# Side-chain replacements in a minibinder against a bacterial DUF433 protein

The site on this bacterial DUF433 domain-containing protein is largely helical and nonpolar. A binder has to cover an uneven surface of leucine, alanine and phenylalanine side chains while accommodating scattered charges and the backbone of adjoining loops.

Target sequence: MPARLLYNGSNEDPMPHWQPAAYKEYQWIVADPQLLGGKLAIRGTRLAVSLILECLAGGMTLDDIDQSFDCDFPRQALPEVLKVASEFTDSFHVAA

Starting minibinder, 91 residues: SKRAENYLRLLRRHFTDEQIEMIFTDLSPEEQAKTIFLMGHLVAFYFAAEEAARSGDETGVRAGRELRRKAERLERALARMVRRWLRRAQQ

Folding the sequences together gives this model.
Amino acid sequence: MPARLLYNGSNEDPMPHWQPAAYKEYQWIVADPQLLGGKLAIRGTRLAVSLILECLAGGMTLDDIDQSFDCDFPRQALPEVLKVASEFTDSFHVAA
Amino acid sequence: SKRAENYLRLLRRHFTDEQIEMIFTDLSPEEQAKTIFLMGHLVAFYFAAEEAARSGDETGVRAGRELRRKAERLERALARMVRRWLRRAQQ
């Protein structure tokens, strides 16, 4: 991506081709076929939503996640991770 | 491991240790895999909701409550399904 496209930023010129697409109306959840094989991920990171959920299932806190992945996990993303998880629970088929 | 401990803790809410052994000895491999798959997701959902509650952010707390409510419904449905499988396996 030529740097000149970024410098025309007064109208927010196109981001590099690797910029992931927003998932639905979420601000922090992205999906891109080229990012993590098309998994849902946290914007600005290489961390999959599924990875964050697995870490939490193991008893990790967000601080533990920051240390383990040497990252600064955006805390504002956590409510959206929970909403995505809620949507996934609606898709499981279990006889009532 | 901690994940395995968390899975067993969830199973013990619904089943005796004898029944848990039966899940992994008497049920079909497909039934076992579905039990493990759904229990894994349930554990993740409960821990995620707990982390959101710890944050104190109202949006996160509200989202966590909804996730916990849905997880509890799924957990009960899973427990009923597993009990049905155990009864069939004992016949």

All structures and effects on binding described here come from a predictive model, so they are presumably fair estimates but have not been measured.

## L38W and A48L

The modelled interface improves greatly when L38W and A48L are made in the starting design. Both lie in binder helix 3. Ala48 only grazes the target, whereas leucine reaches target Leu56, Val81 and Leu82. Trp38 keeps the old leucine's contact with target Phe92 and adds Phe88 and Ser91, while binder Phe37 and His41 shift from Phe92 to Phe88. Both replacements plausibly bury more nonpolar surface, and this mutant cannot separate their effects. Both are carried forward.

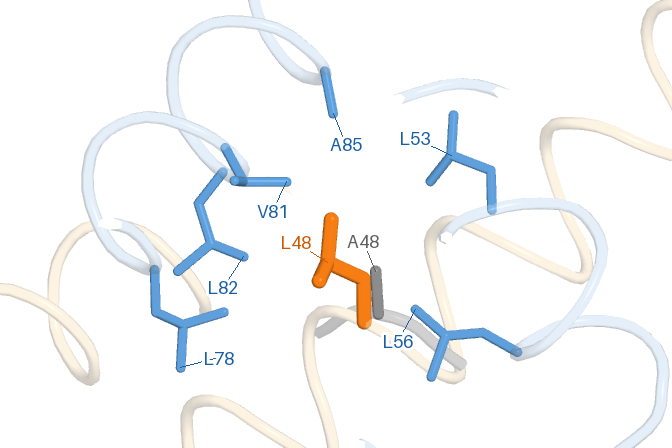
A48L is shown with the old side chain in gray, the new one in orange and target residues, including Leu56, Val81 and Leu82, in blue. In every panel, a dashed line is a polar contact in that particular model; some don't hold up in repeat predictions, and the text doesn't count them.

## A44V and L48W

With A44V and L48W, the mutant comes out far behind the best design so far in the prediction. Binder Ala44 had rested against target Leu53, and Leu48 against the neighboring nonpolar patch, but the binder can no longer be placed reliably. Crowding by either larger side chain is a likely cause.

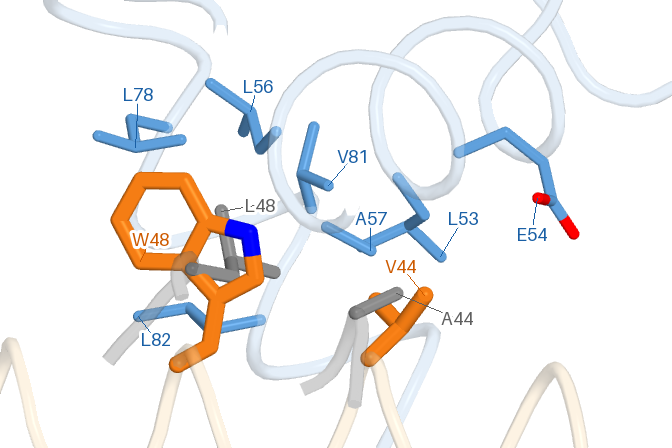
L48W and A44V appear with target Leu53, Leu56, Ala57 and Leu82.

## G60A

G60A, in binder helix 4, is expected to help. Glycine makes only marginal contact with target Pro79 and Leu82, whereas alanine sits against target Leu78 and Pro79. Binder Glu51 also gains a hydrogen bond to the backbone of target Leu62. The methyl group probably fills a small gap and may steady the helix. G60A joins L38W and A48L in the best design so far.

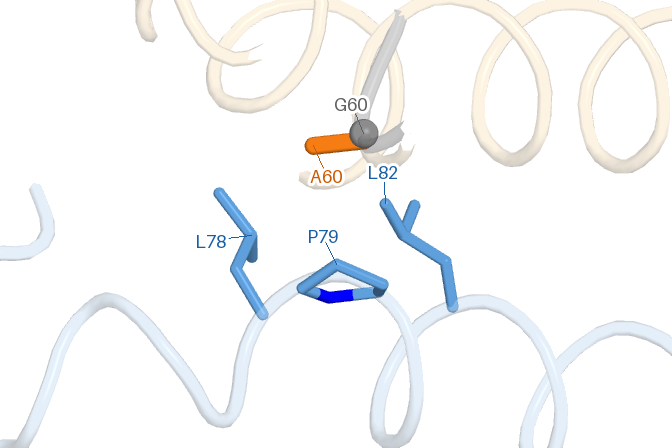
G60A is drawn beside target Leu78, Pro79 and Leu82.

## K34E and F47N

Together, K34E and F47N leave the prediction about level. In binder helix 3, Glu34 loses the lysine's hydrogen bond to the backbone of target His93 and most of its contact with Phe92. Asn47 trades the phenylalanine's packing against target Leu56 for a hydrogen bond to that residue's backbone. Gains and losses may offset each other, and neither replacement is kept.

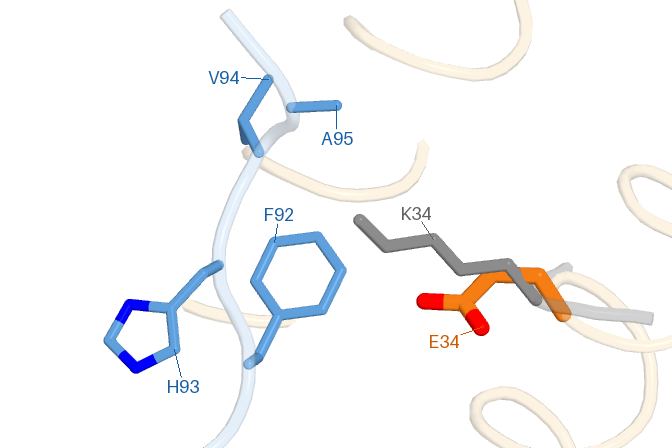
K34E is shown near target Phe92, His93, Val94 and Ala95.

## A44D

The calculation strongly disfavors A44D. The binder's alanine had touched target Leu53, and with aspartate no dependable arrangement of the complex emerges. A larger, charged group would probably have to shed water here without finding a polar partner.

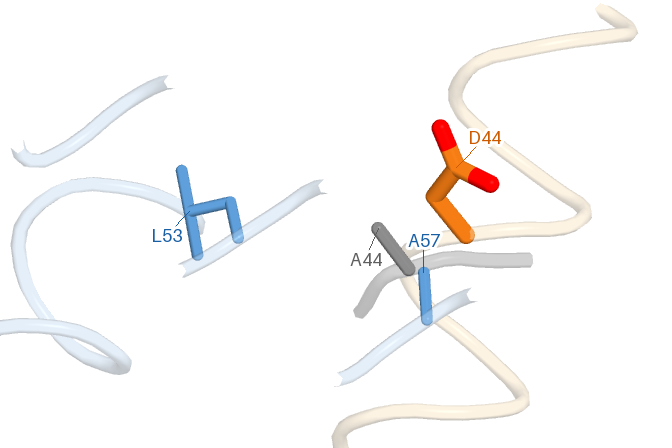
A44D appears beside target Leu53 and Ala57.

## F47N and T59E

F47N combined with T59E makes little predicted difference and is not retained. Binder Asn47 again exchanges packing for a backbone hydrogen bond at target Leu56. In helix 4, Glu59 preserves the threonine's contact with target Pro79 and adds a salt bridge to Lys83. Such a bridge may be worth little if water competes for both charges.

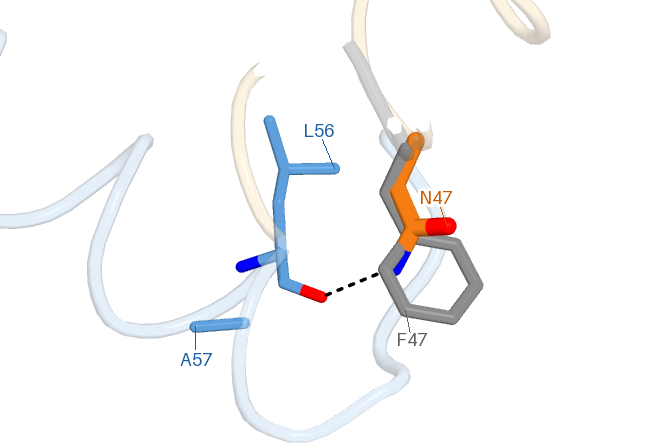
F47N is drawn with target Leu56 and Ala57.

## T59E and L74V

The modelled interface neither improves nor deteriorates appreciably with T59E and L74V. Binder Glu59 again pairs with target Lys83. Farther along helix 4, Leu74 had touched target Thr89 and Phe92, and the shorter valine reaches only Phe92. The effects may be small or may cancel, and the pair is set aside.

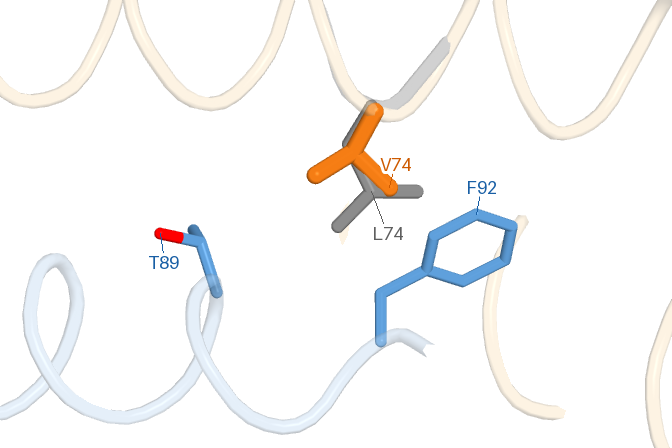
L74V is shown with target Thr89 and Phe92.

## L48Q and L67F

L48Q and L67F together are expected to hurt severely. Binder Leu48 had contacted target Leu56, Val81 and Leu82, while Leu67 in helix 4 lay against target Ala85 and Ser86. The mutant's placement is too uncertain to assign new contacts. A polar amide in a nonpolar patch, a bulky ring close to the target helix, or both could be responsible.

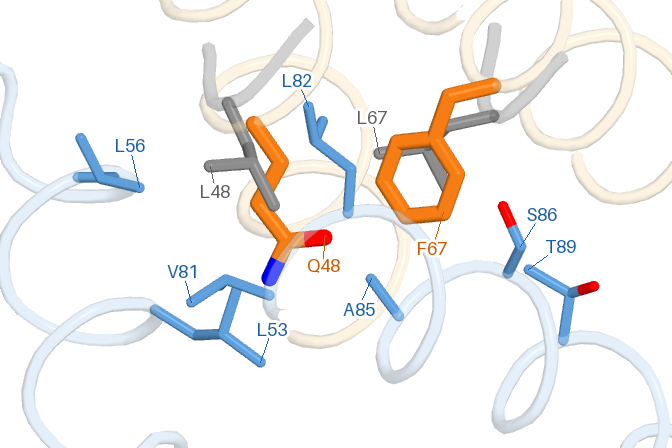
L48Q and L67F are superimposed on the earlier design's pose, with target Leu56, Val81, Leu82, Ala85 and Ser86.

## K2Q

K2Q, in binder helix 1, is essentially neutral in the calculation and is not adopted. Glutamine lies against target Gly58 as lysine does, which suggests that this contact does not need a positive charge.

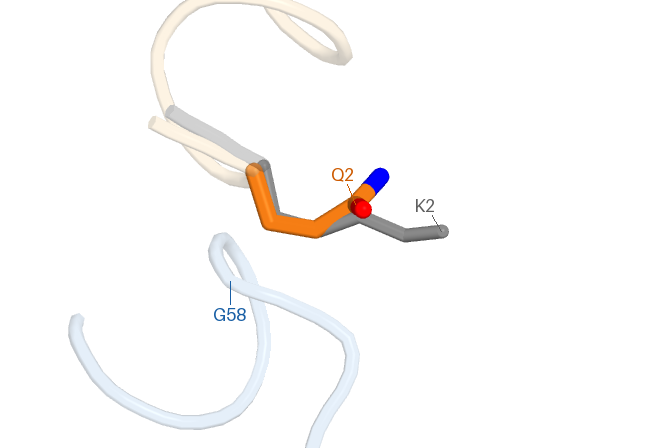
K2Q appears next to target Gly58.

## W38L and A44G

The mutant carrying W38L and A44G comes out about even in the prediction. Restoring binder Leu38 gives up target Phe88 and Ser91 but retains Phe92, to which binder Phe37 and His41 return. Gly44 loosens the alanine's contact with target Leu53. The neighboring rings may compensate for the missing tryptophan, which appears dispensable. The best design so far is unchanged.

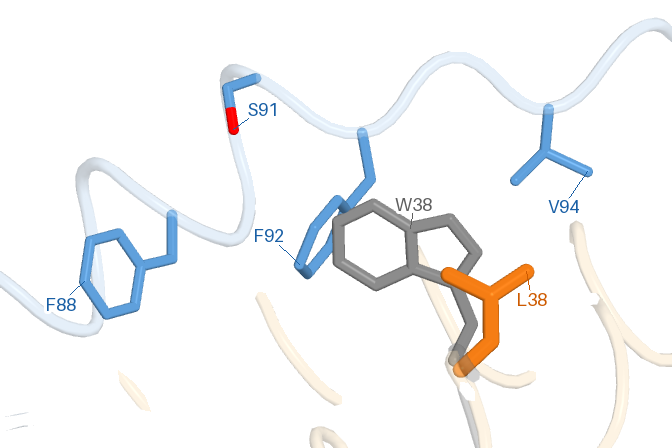
W38L is drawn with target Phe88, Ser91, Phe92 and Val94.

## K2H and F45L

Little change is expected from K2H with F45L, and neither is kept. Binder His2 largely withdraws from target Gly58. In helix 3, Phe45 had spanned target Leu53, Ala85 and Thr89, whereas leucine retains only Thr89. New hydrogen bonds, from binder His41 to target Thr89 and from binder Lys70 to the backbone of target Ser86, may make up for the lost packing.

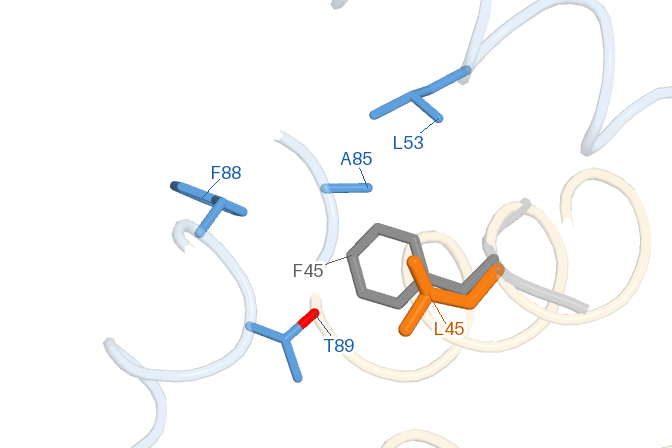
F45L is shown among target Leu53, Ala85, Phe88 and Thr89.

## W38L and T59E

W38L paired with T59E is neither favored nor disfavored by the calculation, and is not carried forward. Binder Leu38 again keeps only target Phe92, while Glu59 adds its bridge to target Lys83. Since tryptophan can be removed in two different mutants, A48L probably supplies most of the earlier gain, although it is not tested alone.

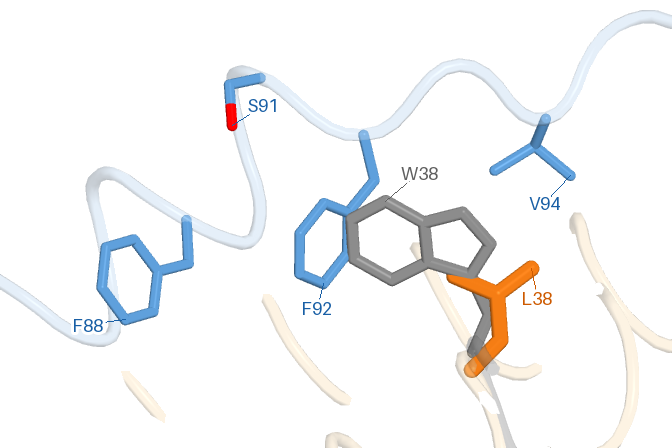
W38L appears alongside target Phe88, Ser91 and Phe92.

## A44G

On its own, A44G leaves the modelled interface about as good as before. Glycine only brushes target Leu53, but binder Leu48 now reaches that residue, perhaps covering for the lost methyl group. Position 44 thus seems to accept a smaller residue far more readily than a larger, charged one. Alanine stays.

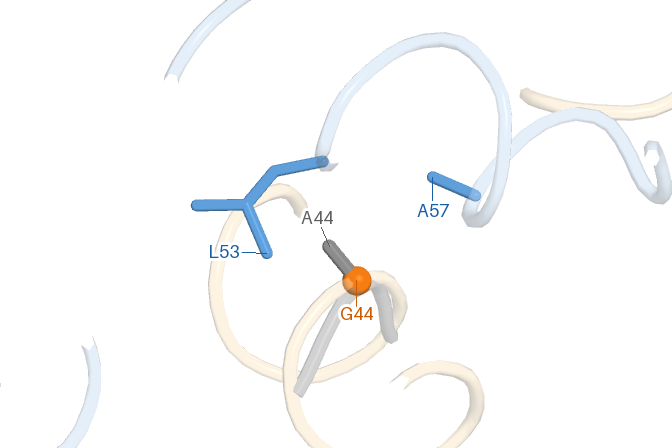
A44G is drawn near target Leu53 and Ala57.

## H41L and A63L

H41L and A63L yield a predicted near tie with the best design so far, which stands. In binder helix 3, Leu41 loses the histidine's contact with target Phe88. In helix 4, Leu63 extends the alanine's contact with target Leu82 to Pro79 and Lys83, while binder Ala60 loses its own contact with Pro79. Packing appears to be redistributed without a net benefit.

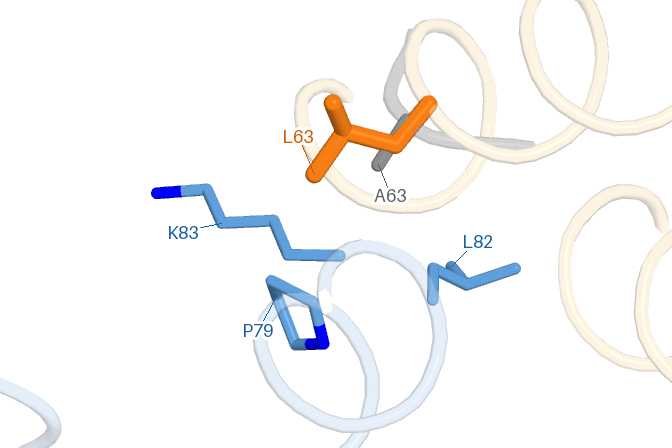
A63L is shown with target Pro79, Leu82 and Lys83.

## F45W and L67Y

The modelled interface deteriorates sharply with F45W and L67Y. Binder Phe45 and Leu67 had both touched target Ala85, approaching from different helices, and the mutant has no trustworthy bound position. Larger rings may overcrowd this shared space. Both mutants with an aromatic residue at position 67 fare badly, but each carries another replacement that could be the cause.

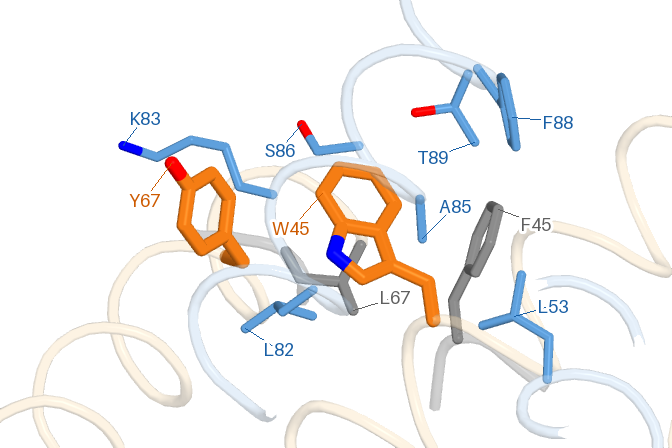
F45W and L67Y appear with target Leu53, Ala85, Ser86 and Thr89.

## H41L and A60V

Combining H41L with A60V puts the mutant far behind in the prediction. Binder Leu41 again loses target Phe88, while Val60 touches target Leu78 and Pro79 just as alanine does, so these contacts alone do not explain the drop. Elsewhere, binder Leu48 loses target Val81, and Glu51 loses its hydrogen bond to target Leu62. Because H41L is tolerated alongside A63L, the branched valine is the likelier cause, possibly by wedging the surfaces apart.

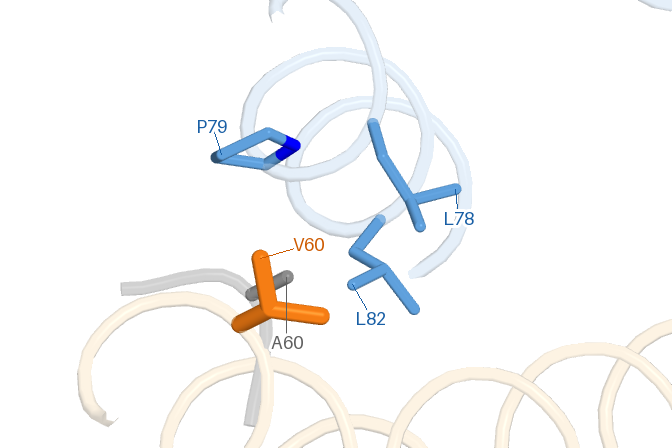
A60V is drawn beside target Leu78, Pro79 and Leu82.

## T59I

T59I has no appreciable effect in the calculation and is not retained. The binder's isoleucine meets target Pro79, as threonine and glutamate do, suggesting that this contact is insensitive to polarity.

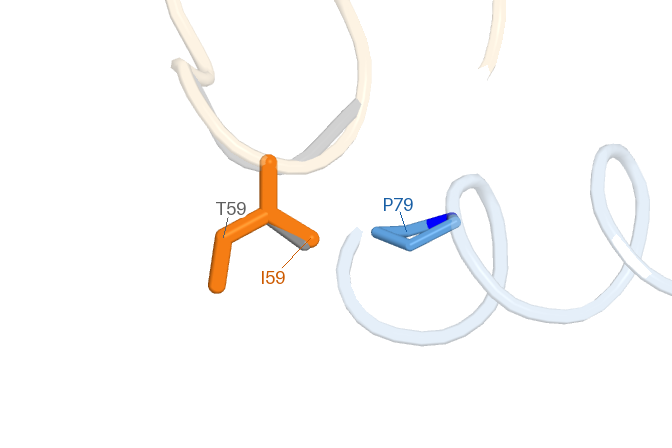
T59I is shown next to target Pro79.

## The design with L38W, A48L and G60A

The best design overall carries L38W, A48L and G60A. It comes out far ahead of the start, and its interface is predicted with confidence.

Final sequence: SKRAENYLRLLRRHFTDEQIEMIFTDLSPEEQAKTIFWMGHLVAFYFLAEEAARSGDETAVRAGRELRRKAERLERALARMVRRWLRRAQQ

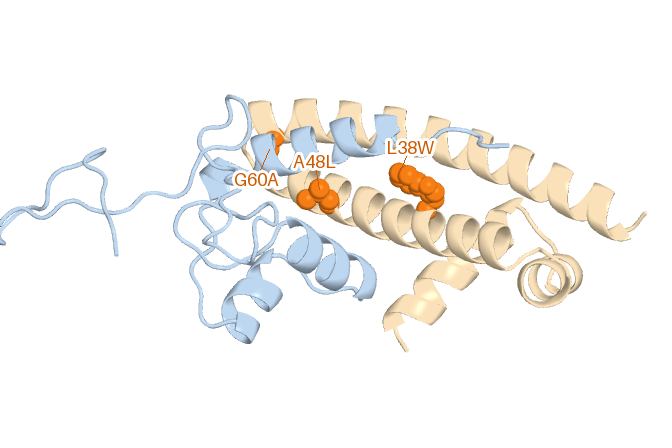
The whole complex is shown with the target in pale blue, the binder in pale orange and the side chains that differ from the start as orange spheres.

## What the predictions favor at this site

The predictions favor a closely fitted nonpolar face on binder helices 3 and 4. The best-supported choices are leucine at position 48, against target Leu56, Val81 and Leu82, and alanine at position 60, against target Leu78 and Pro79. Binder position 44 suits alanine or glycine, and Leu67 is best left in place. Position 38 accepts tryptophan or leucine against target Phe92, and position 45 accepts phenylalanine or leucine. Binder positions 2, 34, 47, 59 and 74 appear permissive, and mutants with a salt bridge to target Lys83 show no net advantage.

The clearest thing to avoid is aspartate at binder position 44. The calculation also disfavors mutants containing valine at 44 or 60, tryptophan or glutamine at 48, tryptophan at 45, or an aromatic ring at 67, although this evidence comes only from paired replacements. Overall, it favors nonpolar side chains just large enough to fill the available space.